User: The target is the P45 related protein from Listeria: MNKLVSQSNAFLWRKNEMNPVLANILEARKETDLVQINQEDAMKLYEDSLVDSDLLYNDFVIVDEIEGDWAKVVVPSQQSFQDERGYPGWMLLSDLEDTDKTSDTGEKIAVVVPKAEITYENGETRTVSFGTLFTKIAETDDSYTIETPHGLATVLRTQVDLQHKQGDNIGITVVQMAMQFLDLPYVWAGISSAGFDCSGFAFTLYRTCGKYIGRDATEQSFRGEKIDYANAEPGDLLFFAYEEGKGEVHHVGVYIGNDEMIHSQTPGSKVILTKIAGSKYEPELCVTSRHR

The starting minibinder is: MKSSNEEALEELLEARAKEFDFSESQIKKVRRLLKLYARVMDMSDDPETKISMILRFARIIRYIAFNDDDGFDWFDDDDE

Computed backbone of the complex, before any changes:
Amino acid sequence: MNKLVSQSNAFLWRKNEMNPVLANILEARKETDLVQINQEDAMKLYEDSLVDSDLLYNDFVIVDEIEGDWAKVVVPSQQSFQDERGYPGWMLLSDLEDTDKTSDTGEKIAVVVPKAEITYENGETRTVSFGTLFTKIAETDDSYTIETPHGLATVLRTQVDLQHKQGDNIGITVVQMAMQFLDLPYVWAGISSAGFDCSGFAFTLYRTCGKYIGRDATEQSFRGEKIDYANAEPGDLLFFAYEEGKGEVHHVGVYIGNDEMIHSQTPGSKVILTKIAGSKYEPELCVTSRHR
Amino acid sequence: MKSSNEEALEELLEARAKEFDFSESQIKKVRRLLKLYARVMDMSDDPETKISMILRFARIIRYIAFNDDDGFDWFDDDDE
Repeated sequence: MNKLVSQSNAFLWRKNEMNPVLANILEARKETDLVQINQEDAMKLYEDSLVDSDLLYNDFVIVDEIEGDWAKVVVPSQQSFQDERGYPGWMLLSDLEDTDKTSDTGEKIAVVVPKAEITYENGETRTVSFGTLFTKIAETDDSYTIETPHGLATVLRTQVDLQHKQGDNIGITVVQMAMQFLDLPYVWAGISSAGFDCSGFAFTLYRTCGKYIGRDATEQSFRGEKIDYANAEPGDLLFFAYEEGKGEVHHVGVYIGNDEMIHSQTPGSKVILTKIAGSKYEPELCVTSRHR
Repeated sequence: MKSSNEEALEELLEARAKEFDFSESQIKKVRRLLKLYARVMDMSDDPETKISMILRFARIIRYIAFNDDDGFDWFDDDDE
């Protein structure tokens, strides 16, 4: 059974059970489409290991199992070593809508601003996150008509772009989009403009441009063209590992030139600029990669 | 001492701020991004890259105009 995410953002939970953070999210949805959790709850996601990833409106999932109000799903767009079909986890059935789609393929348009408003045929609206993807049905001078889990809608042309073709040099575009999020709070497992973790930031930036790099930093570090850091260009990804680069990869940032990166740093922190030389990251740098 | 890229973005901001009747808060948000965009533009000699950066910056200005302060409600106010 296949479904689409019907919330503007929804976490992919480790367990099929209610918790205080999820309860607060459900309450917040009474007032807002795109829920930005507070820093206390963001820290609980990390400290209590509640989630491993996040999903955006219209994201495609494969449902493996239904247990009460919960679906065990895999997310094909989020490549993972755990399952060849995609990233696994649990979601509330109320976060999902039925679809006739059999795959997550085809040309997409992507939201390229922090938040976009879509307007349904009945005039109701929804705010959706940066990186949200839609299939275009039609266009006018000012807007696109799109398919959503709730029917047809429109979105302004100024808020979306076509995803880039394989082989395009997208590095500057990635940097341009990344700069919009300076100071955005870190959210463990986050992939939305409500908060990113380090690999979620890289993931959503690149998927917006049509590149699917894997969900977790370790998987990301095995992908793309390997680049000597001396030859790094804006948009390249920098990976950092424990044990002075010899251990497990634990962090990723987006190189912006001039020995600096932009990255969603760590729980309790935010999207920041960091000069590599002299930082705690310098001895840990183990991979530089480029996606085309 | 502003670069020509920074001056171009400043001119765009001035024209658009008047067009959209930006508040002081909106101008502050855009100006923070302006400096970062100009710095990245200064790293490239490619005319297509510079045009792309300018067009993207214009899109940010429009985004702020239609989303008021809600669109960047996480921005840090302590740049005083």

Advisor: All structures and binding changes here are computational predictions, with no measurement to confirm them.

User: In the binder's third helix, R62 rests against target T158. What does R62H do?

Advisor: Predicted binding is essentially unchanged. The histidine finds no lasting partner on the target, which suggests that this contact with T158 contributes little. The starting design remains the running best.

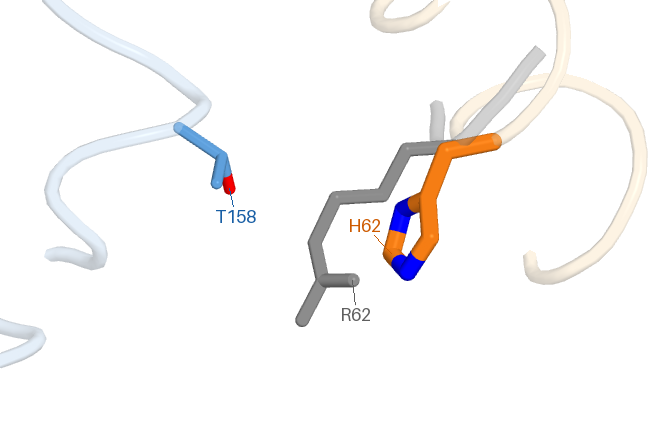
R62H beside target T158, with the old side chain gray, the new one orange and target residues blue. The close-ups each come from a single predicted structure, whose polar contacts are dashed; the description keeps to bonds found in a majority of the models.

User: R32, in the binder's second helix, forms a salt bridge with target D183. How does R32G fare?

Advisor: It is strongly disfavored by the calculation. The mutant cannot be placed reliably on the target, so its contacts are unknown. Glycine removes the positive charge and tends to destabilize helices, and either effect could be responsible.

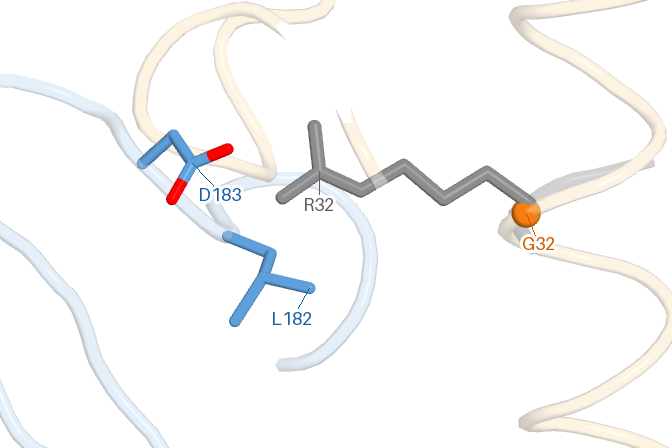
R32G laid onto the earlier design's pose, with target L182 and D183.

User: On the same helix, R39 pairs with target E260. What about R39F?

Advisor: Predicted affinity falls sharply, and no trustworthy bound arrangement emerges. Phenylalanine cannot form a salt bridge, so a likely cause is leaving the target's glutamate without its positive partner.

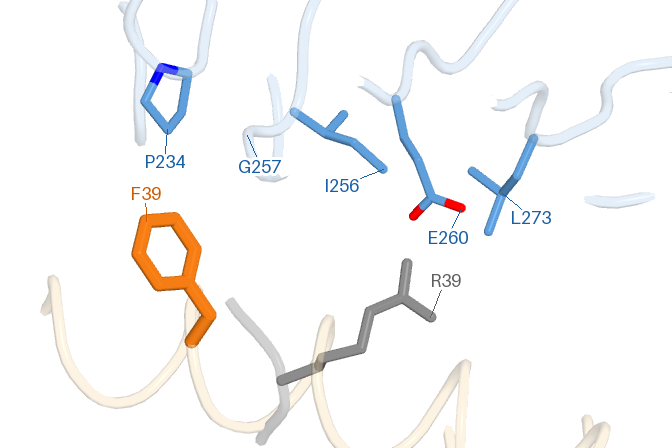
R39F with target P234, I256, G257, E260 and L273.

User: Binder L36, also in the second helix, lies against target M179. What happens with L36W?

Advisor: There is a large predicted loss. The mutant's position on the target is uncertain, but tryptophan may be too bulky for the space that leucine occupies.

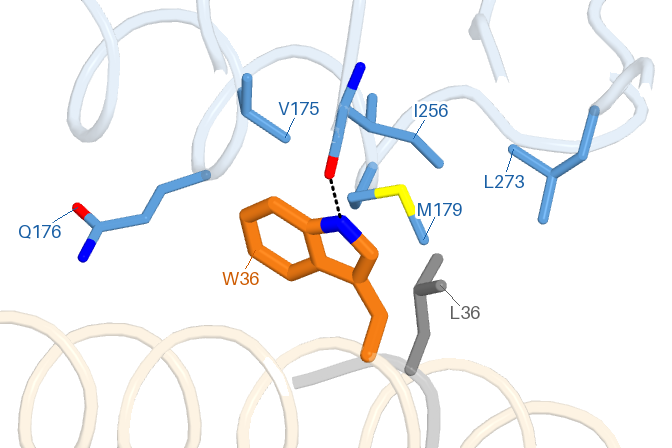
L36W with target V175, Q176, M179, I256 and L273.

User: F75, in the binder's C-terminal loop, only grazes target Q180 and L182. What does F75M do?

Advisor: It is strongly favored by the calculation and becomes the running best. M75 still makes only glancing contact, now also with target D183. Elsewhere, binder D73 gains a salt bridge to target K115, binder L36 reaches target L273, and a backbone hydrogen bond links binder S52 and target Q176. The methionine's own contacts do not explain the gain, though its flexibility may let the loop settle better.

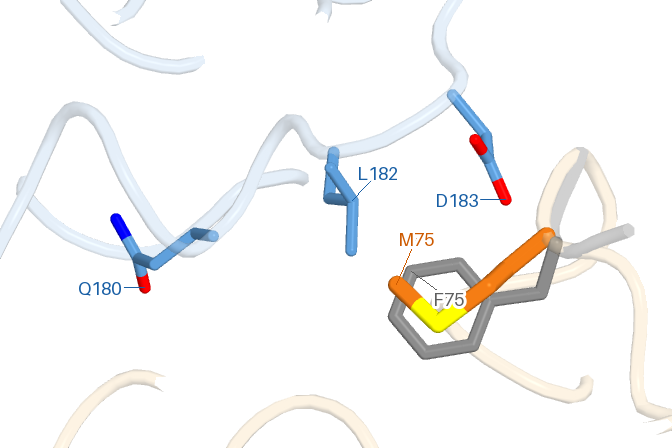
F75M with target Q180, L182 and D183.

User: With F75M carried forward, what about I54L? This residue of the binder's third helix has no persistent target contact.

Advisor: Predicted binding stays about the same, so I54 is kept. Leucine does not engage the target either, as seems reasonable for a conservative swap away from the interface.

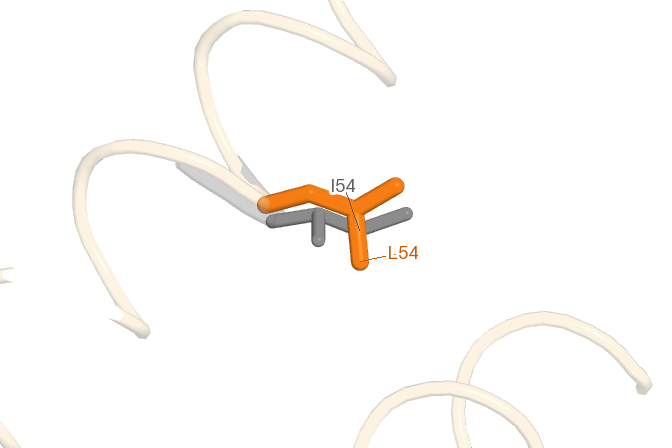
I54L, with no target residue close enough to draw.

User: Y37, in the binder's second helix, hydrogen-bonds to the backbone of target Q176 and leans on Q176 and M179. How does Y37N compare?

Advisor: Predicted affinity holds roughly level, and Y37 stays. N37 hydrogen-bonds to target Q176 but gives up the ring's packing. New contacts, including binder L33 against target M179 and a salt bridge from binder R56 to target D168, may compensate.

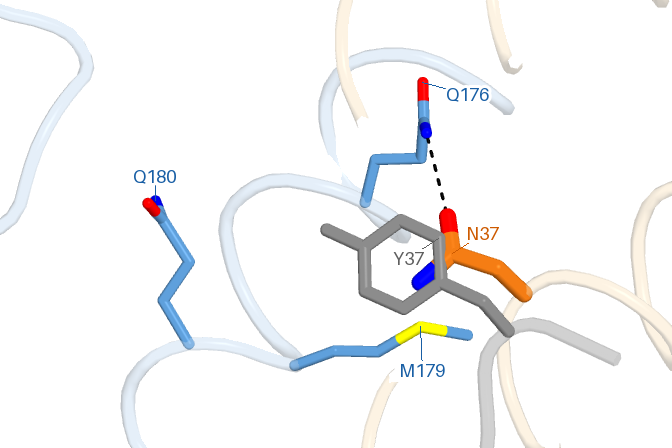
Y37N with target Q176, M179 and Q180.

User: I60, in the binder's third helix, just brushes target Q180. What follows from I60Q?

Advisor: Predicted binding is greatly reduced. Q60 does pack against target Q180, but binder Y37 loses its hydrogen bond to the backbone of target Q176, and binder M43 leaves target N258. A polar side chain here may disturb how the helices sit on the target.

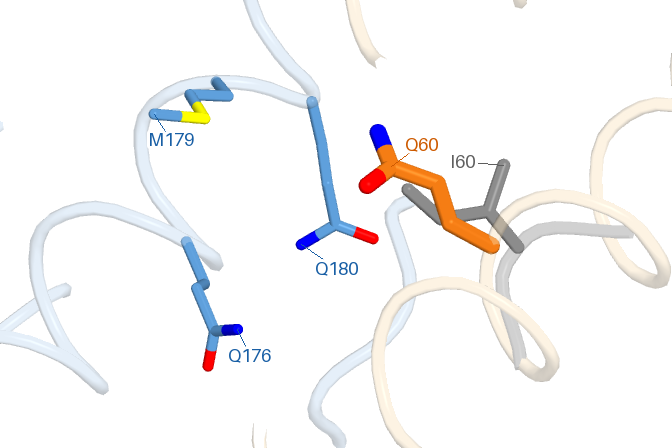
I60Q with target Q176, M179 and Q180.

User: W74, in the binder's loop, nestles against target P114, F181, D183 and L184 and hydrogen-bonds to the backbone of L182. What does W74K do?

Advisor: It is predicted to weaken binding substantially. K74 keeps the hydrogen bond and the contact with target D183, but loses P114, F181 and L184. That nonpolar patch probably needs a broad ring, which a slender, charged lysine cannot replace.

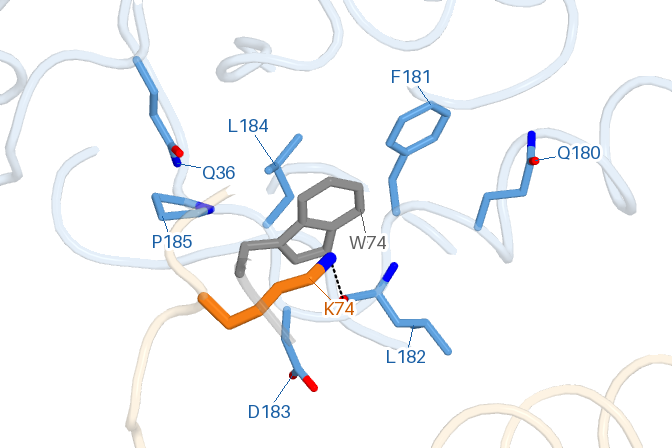
W74K with target Q36, Q180, F181, L182, D183, L184 and P185.

User: M43, in the binder's second helix, sits against target G257 and N258. And M43I?

Advisor: The calculation shows no clear preference, so M43 remains. Isoleucine touches the same target residues, suggesting that either nonpolar shape serves here.

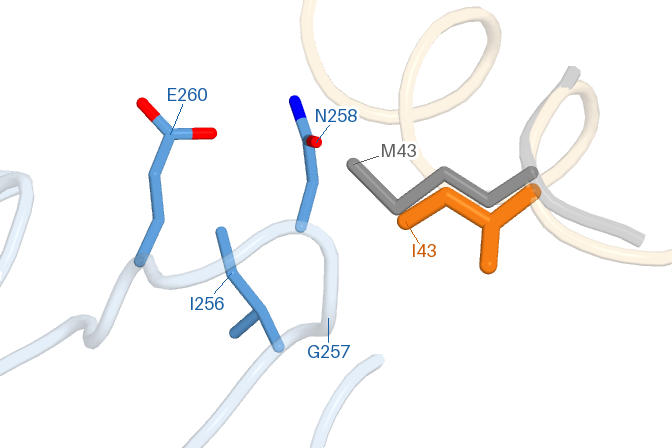
M43I with target I256, G257, N258 and E260.

User: R56, in the binder's third helix, forms a salt bridge with target D161, hydrogen-bonds to the backbone of V112 and lies along Q176. What about R56N?

Advisor: Predicted affinity falls. N56 still touches target Q176 but loses both polar links, and binder V40 slips off target M179. The short side chain apparently supplies nothing in exchange for what arginine provides.

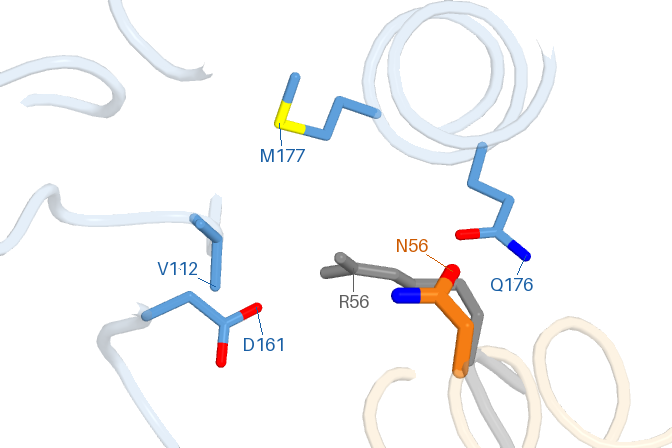
R56N with target V112, D161, Q176 and M177.

User: From the same arginine, with its links to target V112, D161 and Q176, what does R56F do?

Advisor: It gives a predicted gain and joins F75M in the running best. F56 also gives up the polar links, but spreads across target Q176, M177 and Q180. Binder L33 now meets target Q180, and binder W74 reaches target P185. The ring's wider packing probably more than repays the lost salt bridge, since even glutamines offer nonpolar surface along their side chains.

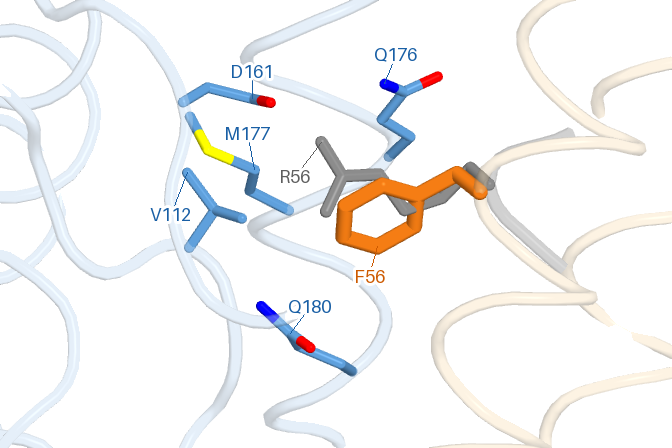
R56F with target V112, D161, Q176, M177 and Q180.

User: With F56 in place, binder I60 still only skims target Q180. How does I60Q fare now?

Advisor: The mutation again brings a large predicted loss. Q60 contacts target Q180 and hydrogen-bonds to the backbone of Q176, but the binder shifts and its Y37 loses hold of that same Q176. Both I60Q mutants suggest that isoleucine helps seat the binder despite making little direct contact.

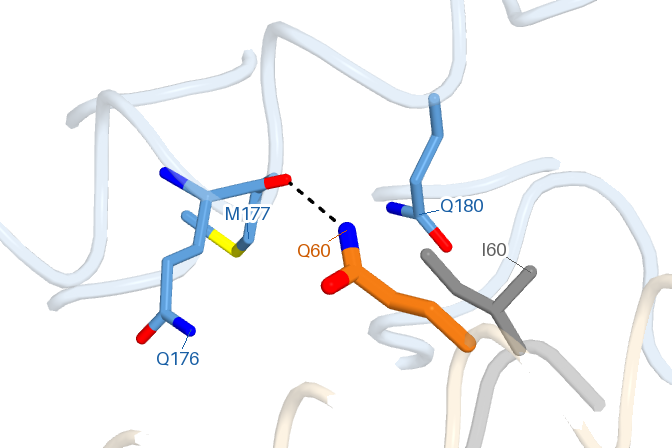
I60Q with target Q176, M177 and Q180.

User: Y63, in the binder's third helix, covers target V113, P114 and K115. What happens with Y63F?

Advisor: Predicted binding is about the same, and Y63 is retained. Phenylalanine covers the same residues, so the ring seems to matter more than the hydroxyl. Binder R59 loses some target contacts at no evident cost.

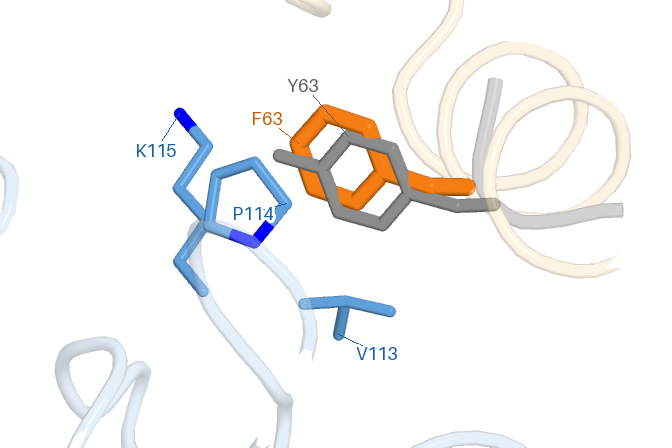
Y63F with target V113, P114 and K115.

User: Binder Y37 still touches target Q176 and M179 and bonds to the Q176 backbone. What does Y37N do alongside F56?

Advisor: This time it is disfavored by the calculation. N37 touches target M179 but makes no hydrogen bond to Q176, and binder L33 and M53 lose packing against target Q180 and M179, respectively. The earlier mutant's salt bridge from binder R56 to target D168 is impossible with F56, which may be why the same mutation is no longer tolerated.

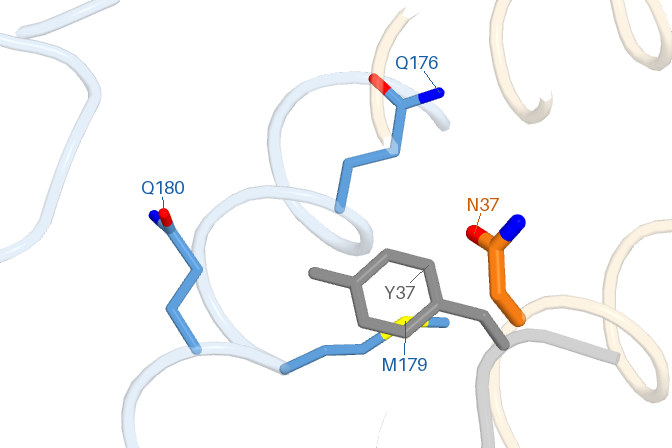
Y37N with target Q176, M179 and Q180.

User: Binder R39 still forms its salt bridge with target E260. How does R39K compare?

Advisor: Predicted affinity hardly moves, so R39 stays. Lysine preserves the salt bridge. Set beside R39F, this suggests that positive charge is the requirement here.

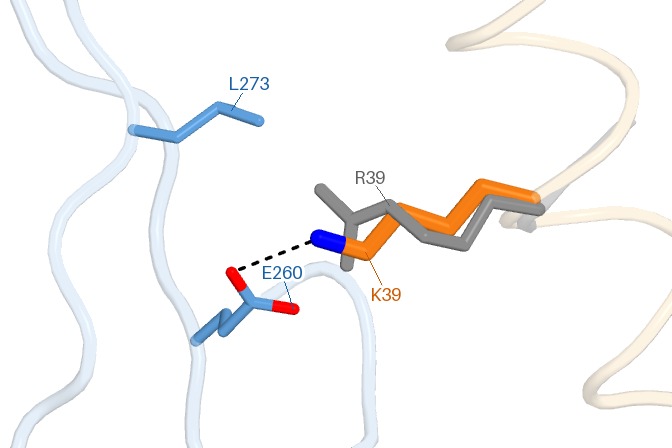
R39K with target E260 and L273.

User: R59, in the binder's third helix, contacts target V112, V113 and T158, hydrogen-bonds to the T158 backbone and pairs with D161. What about R59K?

Advisor: There is no clear predicted gain or loss, and R59 is kept. K59 retains only the hydrogen bond to the backbone of target T158. The contacts do not explain why losing the others costs so little.

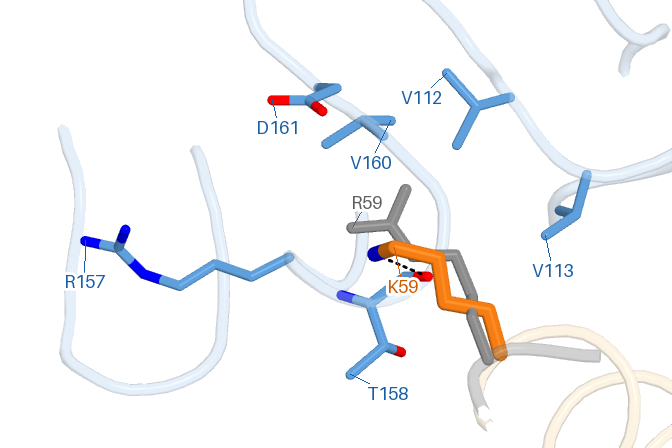
R59K with target V112, V113, R157, T158, V160 and D161.

User: Which design is best overall?

Advisor: The one carrying F75M and R56F, whose predicted binding is greatly improved over the start and whose interface is modelled with confidence: MKSSNEEALEELLEARAKEFDFSESQIKKVRRLLKLYARVMDMSDDPETKISMILFFARIIRYIAFNDDDGFDWMDDDDE

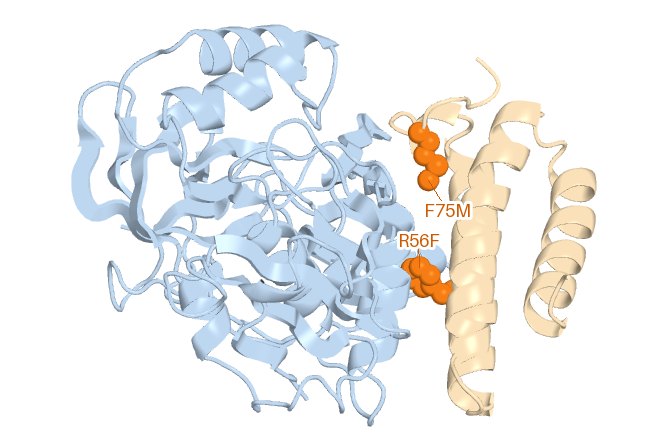
The whole final complex, with the target pale blue, the binder pale orange and side chains that differ from the start as orange spheres.

User: What does this target want from a binder?

Advisor: The predictions favor nonpolar packing on the target helix around Q176, M177, M179 and Q180, flanked by charge pairs. On the binder, that means phenylalanine at 56, tyrosine at 37 alongside it, and moderately sized nonpolar residues such as L36 and I60. The favored charges are arginine at 32, facing target D183, and arginine or lysine at 39, facing target E260. In the binder's loop, the predictions favor tryptophan at 74, over target P114, F181 and L184, and methionine over phenylalanine at 75.

Binder positions 43, 54, 59, 62 and 63 tolerate the substitutions tried, without predicted gain. The calculations argue against glycine at 32, tryptophan at 36, phenylalanine at 39, glutamine at 60, lysine at 74, and asparagine at 56 or, once F56 is present, at 37.